# Reading an antibody interface on a tail fiber protein

Target, a tail fiber protein or one domain of it: MKITHKKEEVTTVDLNSLPSGTVFRFPDNTTLYVKGSVSESPNVTINSDRAITLRLSDGNVTAPSIWCRVIPVSAELLVDNT

Starting antibody Fv: VH: QVQLKQSDAELVKPGASVKISCKASGYTFEYELIHWVKQKPEQGLDWIGYIVLSNGGTKYNEKFKDKVTLTADKSSSTASMHLNSLTSEDSAVYFCKRDGIYIDYWGQGTTLTVSS VL: DILMTQSHKFMSTSVGDRVSITCKASQDIGNYLAWYQQKPGRSPKVLIYSATNRATGVPDRFTGSGSGTDFTLTISNVQSEDLTDYFCQQSRSPSQTFGVGTKLELK

The predicted pose of the binder on its target:
């Protein structure tokens, strides 16, 4: 009897397809990012084929290609107002 | 400074295989796409495909799928393009490139000459 | 694939003139268009990104215009170093495509 472990298939999408505010990760990593926007910053110009993203582990801003393959993540921010 | 340094020009015989390398250095985001582009004289630029250095993810132009294999070595920050079964139609300058926020970064090009 | 057409492979001009190089996309690509300059034996250098924005260090005499399907690179006050090749490239899809180029020559 041959036992084959099937690799977990995770659906990737183009980063361009995600709405701003969406949390995502890259296929090989659990590090979380959020997709940003500069729509309320009229003096900030970036190439249209780039996305502004924020790495949640350290707050680093990155601007990957909008064609990067990413995995959307359902996420909630829990705020402690005490 | 982002820099892409490609391997030296190659002169090879028909039917052989060749490897062209592209070493990335400087400030880089590990999930950036490294694109490969073919330029023949008078024929403009053909997009070959891309590879992601950190995980080896690829996308190929269907035109080149059976000719080209892209690989990556994360530890040396090097992308490589392997061309097989070379013919005179493969003679060209090959570039690696990656996108930046305001400018692109291009390797210096590698001239491949396939000649008897 | 999105086809990028540069209808003039060669254009003749004189130093000091104004010249316009055109590029047409086979479908609407919005502003996902870049213009490159390439000198003989060198790699391409981006001049214009997002159809209209000058890249860092590019002289003011280079301007990009258009959106959708019709795009123009205009060079005012042409200099001798501008007499070289120009390509357009779309980034509306992950499969990048380029125009065949326009070579700007001395009249």

The site consists mostly of target loops: Phe26 to Asn29, Thr45 to Arg50, and Ala63 to Arg69. Strand residues Tyr33 and Thr62 and helical Asn16 complete it.

Antibody residues are labelled HC (heavy chain) or LC (light chain) and numbered sequentially along each chain; unlabelled residues belong to the target. All structures and binding outcomes here come from computation, and none has been measured. Each design is built on, and compared with, the best design so far.

## 1. What do HC E32D and LC Y49F do to the starting antibody?

Prediction: The pair is advantageous and is kept. LC Phe49, in the framework, touches Thr45 as well as Asn47. Shortening HC Glu32 in CDR-H1 breaks its salt bridge to Arg50, but HC Asp99 now forms one, and the HC Gly100 backbone also hydrogen-bonds to that arginine. Neither mutation can be credited alone.

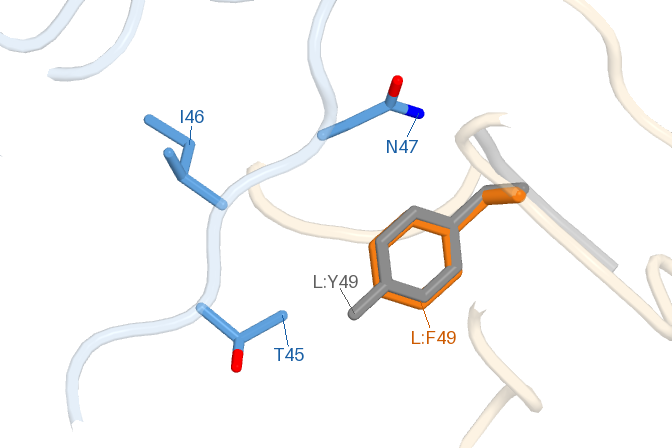
LC Y49F beside Thr45, Ile46 and Asn47, with the old side chain gray, the new one orange and target residues blue. Throughout, dashed lines are the polar contacts of just the one model drawn; the discussion ignores those that don't recur across predictions.

## 2. How do HC Y31K and HC G100D fare?

Prediction: The calculation strongly disfavors them and finds no reliable binding arrangement. HC Tyr31 normally rests on Phe26 and hydrogen-bonds to Asn29. Lysine lacks its flat ring, while aspartate may restrict the CDR-H3 backbone beside Arg50.

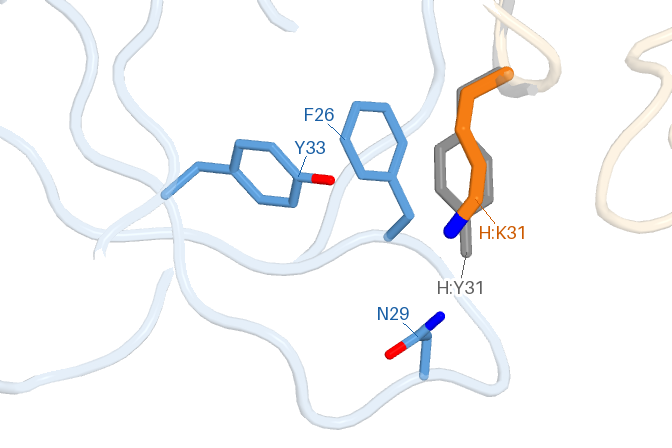
HC Y31K, overlaid on the earlier design's pose, near Phe26, Asn29 and Tyr33.

## 3. What follows from HC F29L and LC S50D?

Prediction: This combination is damaging. HC Phe29 in CDR-H1 lies against Phe26, Tyr33, Thr62 and Pro64; leucine gives up all of these and only grazes Arg55. LC Asp50 in CDR-L2 keeps hydrogen bonds to Ser48 but not Asn47. The vacated, largely nonpolar patch is the likelier cost.

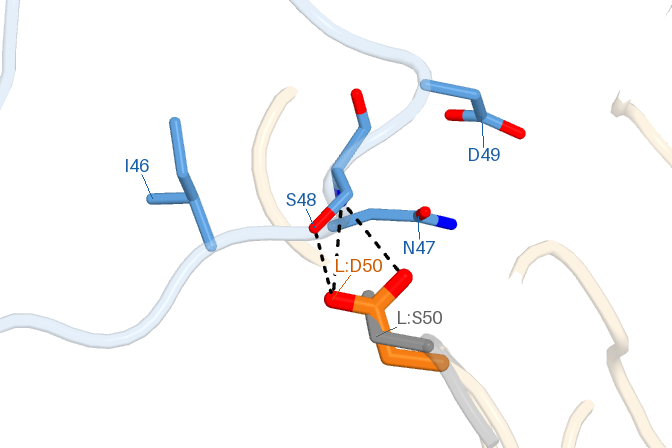
LC S50D beside Asn47, Ser48 and Asp49.

## 4. What about HC Y31R, HC D99V and LC S93P?

Prediction: Together they are severely damaging, and the complex cannot be modelled with confidence. The HC Tyr31 ring is removed again, and valine cannot reproduce the salt bridge from HC Asp99 to Arg50. LC Ser93 only brushes Trp67, though proline could reshape CDR-L3.

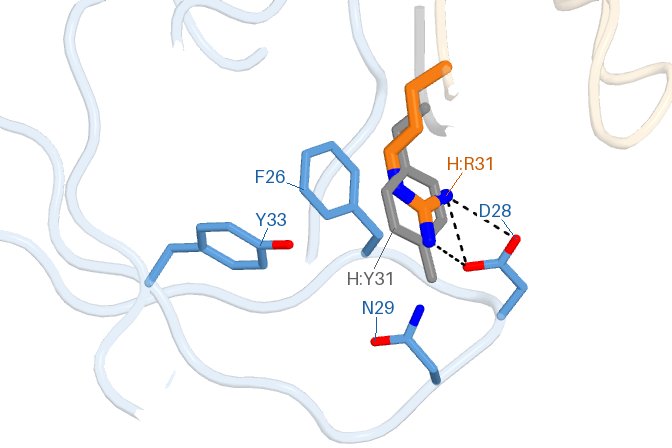
HC Y31R near Phe26, Asp28, Asn29 and Tyr33.

## 5. How does a design with HC D99P, HC I103D and LC F49Y compare?

Prediction: It is heavily disfavored, with no dependable placement on the target. LC Tyr49 merely restores the starting residue, so suspicion falls on CDR-H3. There, proline removes the salt bridge to Arg50 and stiffens the backbone, while aspartate replaces a hydrophobic residue that scarcely meets the target.

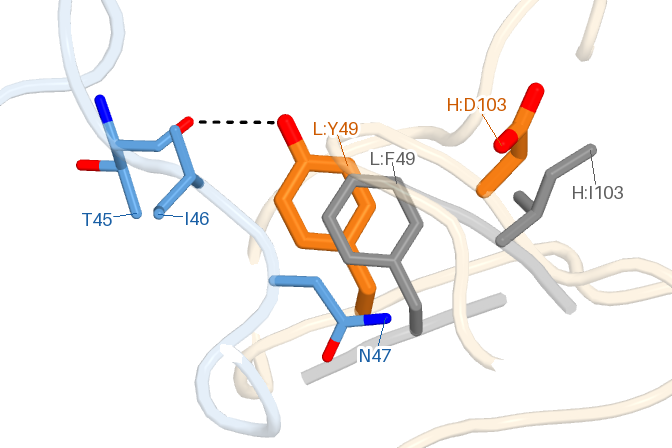
LC F49Y and HC I103D, with Thr45, Ile46 and Asn47.

## 6. What is the effect of HC D99G and HC Y102Q?

Prediction: The calculation favors this design, which becomes the best so far. HC Gly99 surrenders the salt bridge to Arg50, but HC Asp32 takes it over and also contacts Pro64. HC Gln102 retains the backbone hydrogen bond to Asn47 and adds a bond to the Thr45 backbone. Smaller CDR-H3 side chains may let the loop settle better, although HC Ile101 loses touch with Ala63.

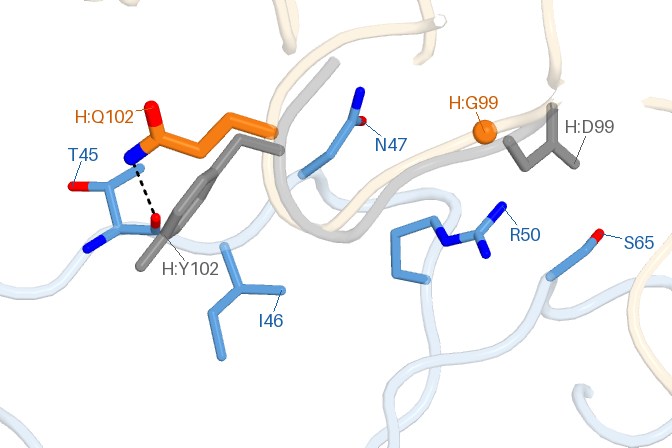
HC Y102Q and HC D99G, with Thr45, Asn47, Arg50 and Ser65.

## 7. What happens with HC N55S and HC G57D?

Prediction: Both are tolerated, leaving the outcome essentially unchanged, and they are not kept. These CDR-H2 positions lie at the margin: HC Asn55 only skims Pro27 and Asp28, and neither replacement makes a lasting contact.

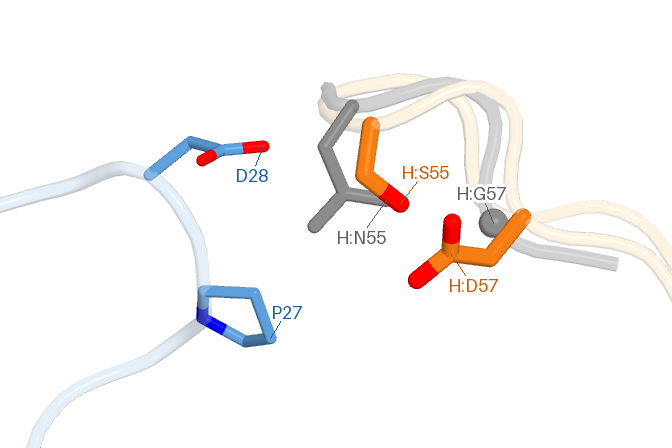
HC N55S and HC G57D near Pro27 and Asp28.

## 8. How do HC L33G and LC P94I affect the design?

Prediction: They are highly damaging. HC Leu33 in CDR-H1 nestles against Ser65, Trp67 and Cys68, and glycine leaves nothing to fill that space. LC Ile94 still touches Trp67 as proline does, so the missing leucine is the more plausible cause.

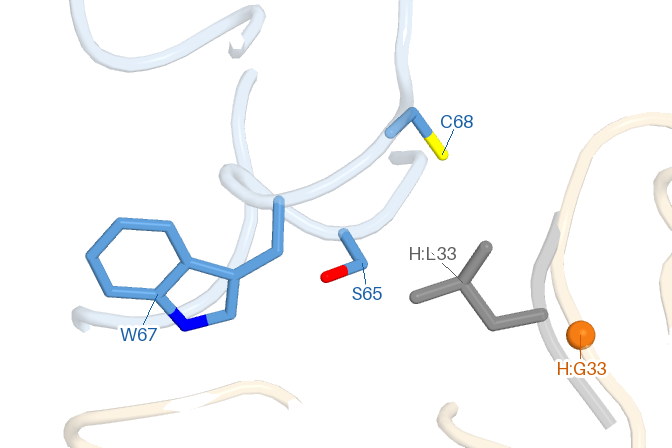
HC L33G beside Ser65, Trp67 and Cys68.

## 9. What comes of HC F29S and HC D32Y?

Prediction: The pair is strongly disfavored. Neither new residue holds a steady contact. The HC Phe29 ring contacts vanish, as do the links from HC Asp32 to Arg50, Pro64 and Ser65, and HC Leu33 slips off Trp67. A new salt bridge from HC Asp104 to Arg50 apparently cannot compensate.

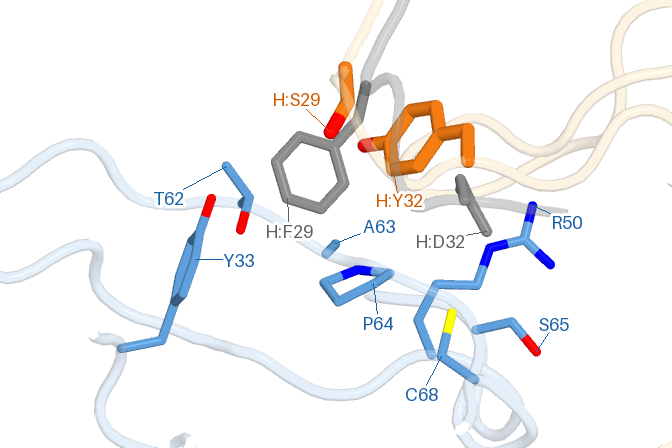
HC D32Y and HC F29S, with Tyr33, Arg50, Thr62, Pro64 and Ser65.

## 10. Where do LC Y32T and LC S50N leave the design?

Prediction: They are tolerated, with no clear change, and are not adopted. In CDR-L1, threonine keeps the Ser48 contact of LC Tyr32 but loses Asp49 and Ile66. LC Asn50 still hydrogen-bonds to Ser48 and now reaches the Ile46 backbone, so gains and losses may cancel.

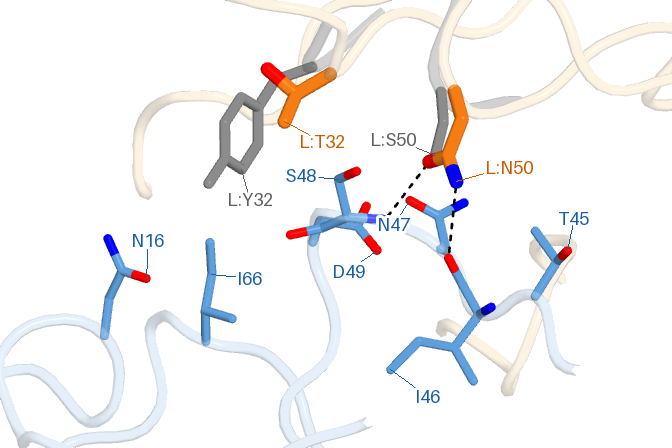
LC S50N and LC Y32T, with Ile46, Asn47, Ser48, Asp49 and Ile66.

## 11. What do LC F49E and LC S50R bring?

Prediction: The result is severely damaging, and no credible bound position emerges. Glutamate replaces the ring covering Thr45 and Asn47, while arginine replaces a compact hydrogen-bonding partner of Asn47 and Ser48. Long, charged side chains probably fit poorly against this uncharged stretch.

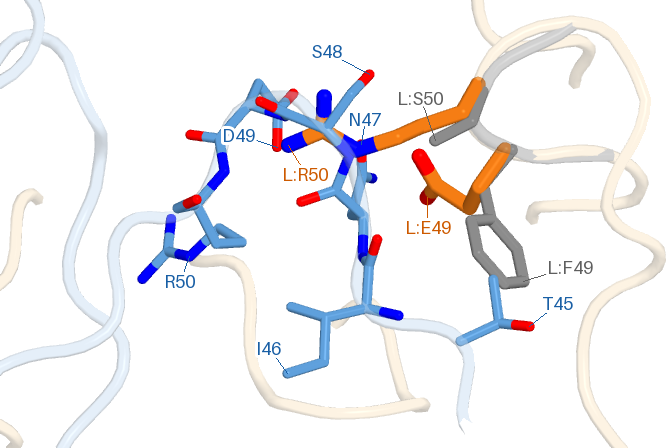
LC F49E and LC S50R, superimposed on the earlier design's pose, beside Thr45 through Arg50.

## 12. How do HC E30P, HC S54G and LC F49W fare?

Prediction: The trio is advantageous and is carried forward. LC Trp49 spans Thr45, Ile46 and Asn47, its larger ring adding Ile46. Elsewhere, HC Asn55 gains a hydrogen bond to the Pro27 backbone and HC Gln102 gains one to Thr45, while LC Ser50 loses one to Ser48. HC positions 30 and 54 make no steady contact before or after, but could alter loop shape, so tryptophan cannot take sole credit.

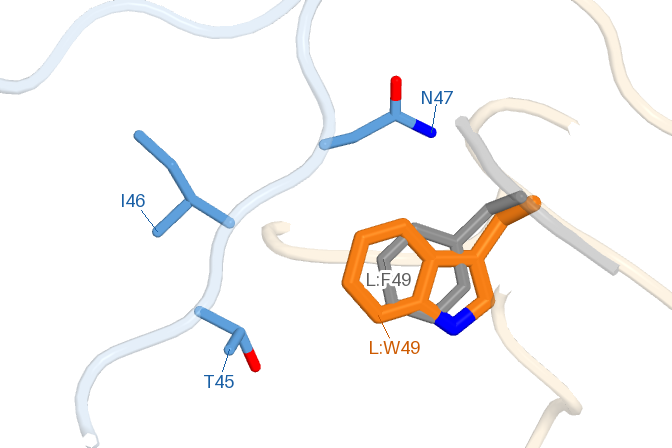
LC F49W beside Thr45, Ile46 and Asn47.

## 13. What happens with HC G99Y and LC Y32L?

Prediction: The calculation strongly disfavors them. HC Tyr99 presses against Arg50 and Ser65, replacing glycine's backbone hydrogen bond to Arg50. HC Asp32 loses its salt bridge, which passes to HC Asp104, and HC Ile101 leaves Ile46. LC Leu32 no longer reaches Ile66, but that loss is tolerated in design 10, so crowding at HC position 99 seems more responsible.

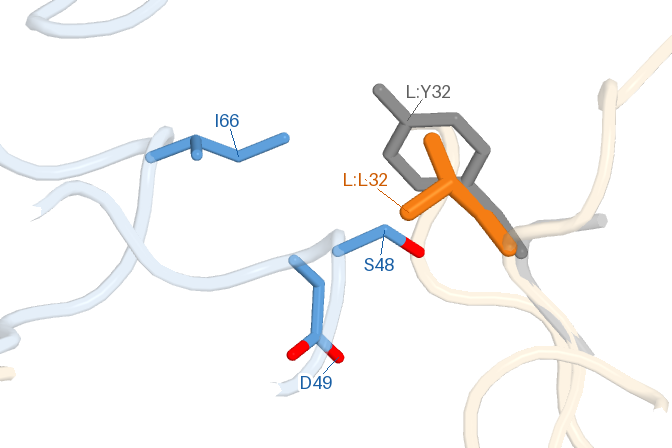
LC Y32L beside Ser48, Asp49 and Ile66.

## 14. What is the effect of HC G99V, HC G100K and LC R92K?

Prediction: They are very damaging. HC Val99 trades a backbone hydrogen bond to Arg50 for side-chain contact, and HC Gln102 loses a bond to Thr45. HC Lys100 keeps its backbone bond but brings positive charge near Arg50. LC position 92 stays peripheral, which points to the glycine replacements.

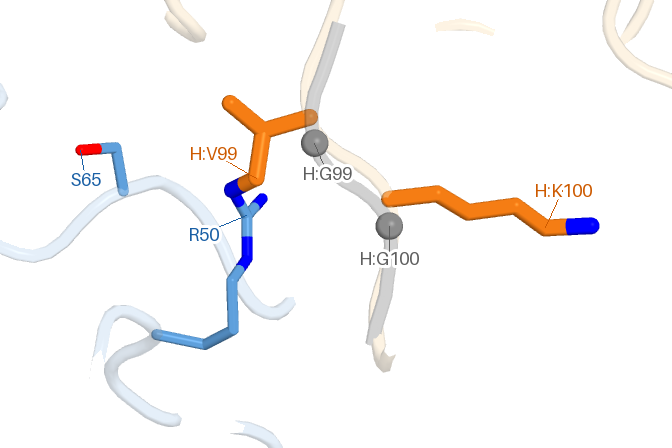
HC G99V and HC G100K near Arg50 and Ser65.

## 15. What about HC N55D and LC S91D?

Prediction: This design is disfavored. LC Ser91 in CDR-L3 hydrogen-bonds to Asp49, whereas aspartate sets one negative charge against another. HC Asp55 still touches Pro27 but loses the bond to its backbone, consistent with a carboxylate being unable to donate one. Either change could contribute.

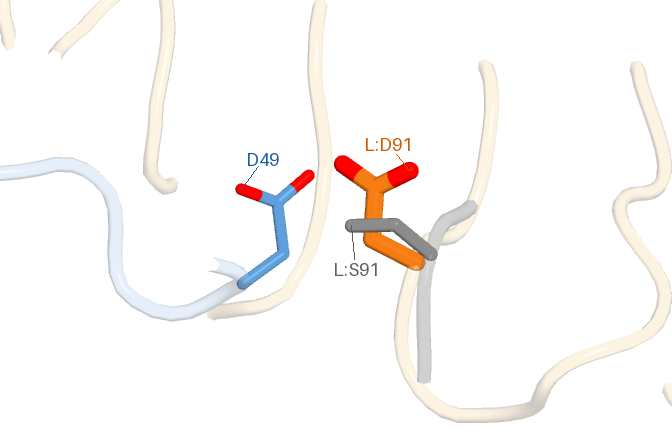
LC S91D beside Asp49.

## 16. What follows from HC G100K, LC Y32S and LC S93F?

Prediction: The combination is highly damaging and yields no trustworthy model of the complex. Lysine again replaces a glycine beside Arg50, serine removes the ring lying over Ser48, Asp49 and Ile66, and phenylalanine adds bulk near Trp67. Their separate effects cannot be resolved.

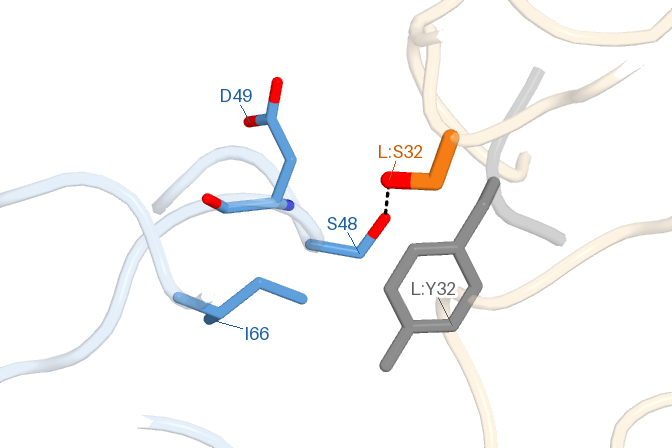
LC Y32S beside Ser48, Asp49 and Ile66.

## 17. How do HC F29D, HC Y31T and HC D32L affect the design?

Prediction: They are heavily disfavored, leaving the antibody's placement uncertain. CDR-H1 loses both rings that meet Phe26, along with the acid that pairs with Arg50. An aspartate facing the largely nonpolar patch probably adds to the cost.

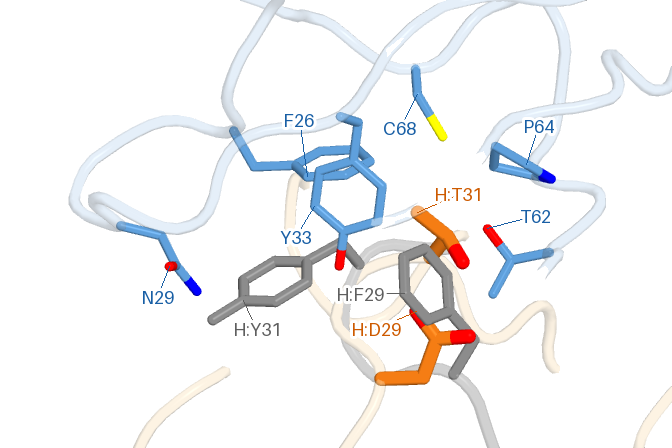
HC Y31T and HC F29D, with Phe26, Asn29, Tyr33, Thr62 and Pro64.

## 18. What do HC Y27G, HC F29Y and HC N55T do?

Prediction: The set is damaging. HC Tyr29 preserves the contacts with Phe26, Thr62 and Pro64 and hydrogen-bonds to Tyr33. However, HC Thr55 loses the bond to the Pro27 backbone, and HC Gly27 removes a ring that lightly touches Thr62 and Ala63 and may support CDR-H1. The contacts do not single out a cause.

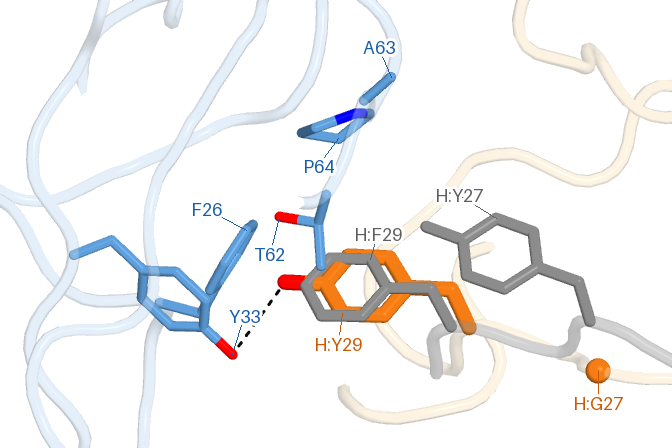
HC F29Y and HC Y27G, with Phe26, Tyr33, Thr62, Ala63 and Pro64.

## What does this target want from a binder?

Design 12 is the best overall, strongly favored over the start and with a confidently predicted interface. It carries HC E30P, E32D, S54G, D99G and Y102Q, plus LC Y49W.

Final sequence: VH: QVQLKQSDAELVKPGASVKISCKASGYTFPYDLIHWVKQKPEQGLDWIGYIVLGNGGTKYNEKFKDKVTLTADKSSSTASMHLNSLTSEDSAVYFCKRGGIQIDYWGQGTTLTVSS VL: DILMTQSHKFMSTSVGDRVSITCKASQDIGNYLAWYQQKPGRSPKVLIWSATNRATGVPDRFTGSGSGTDFTLTISNVQSEDLTDYFCQQSRSPSQTFGVGTKLELK

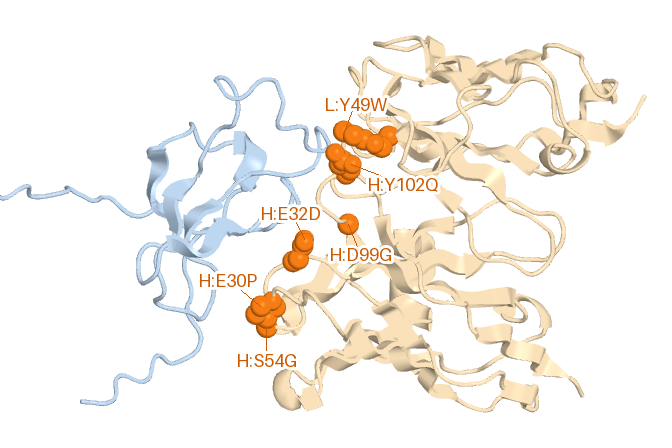
The final complex, with the target pale blue, the antibody pale orange and side chains that differ from the start as orange spheres.

The predictions favor a CDR-H1 with aromatic rings at HC 29 and 31 against Phe26, a short acid at HC 32 for Arg50, and leucine at HC 33 against Trp67. In CDR-H3, they favor glycines at HC 99 and 100, whose backbones bond to Arg50, followed by HC Ile101 against Ile46 and HC Gln102 bonding to Thr45. HC Asn55 adds a peripheral bond to Pro27.

On the light chain, they favor a broad ring at LC 49 over Thr45 to Asn47, a small neutral polar residue at LC 50, and serine at LC 91 for Asp49. LC Tyr32 appears replaceable, at least by threonine alongside LC Asn50.

The changes to avoid, inferred from mutations made in combination, are stripping CDR-H1 of its hydrophobic side chains, adding bulk or positive charge beside Arg50, placing an acid against Asp49, and putting charged residues at LC 49 and 50.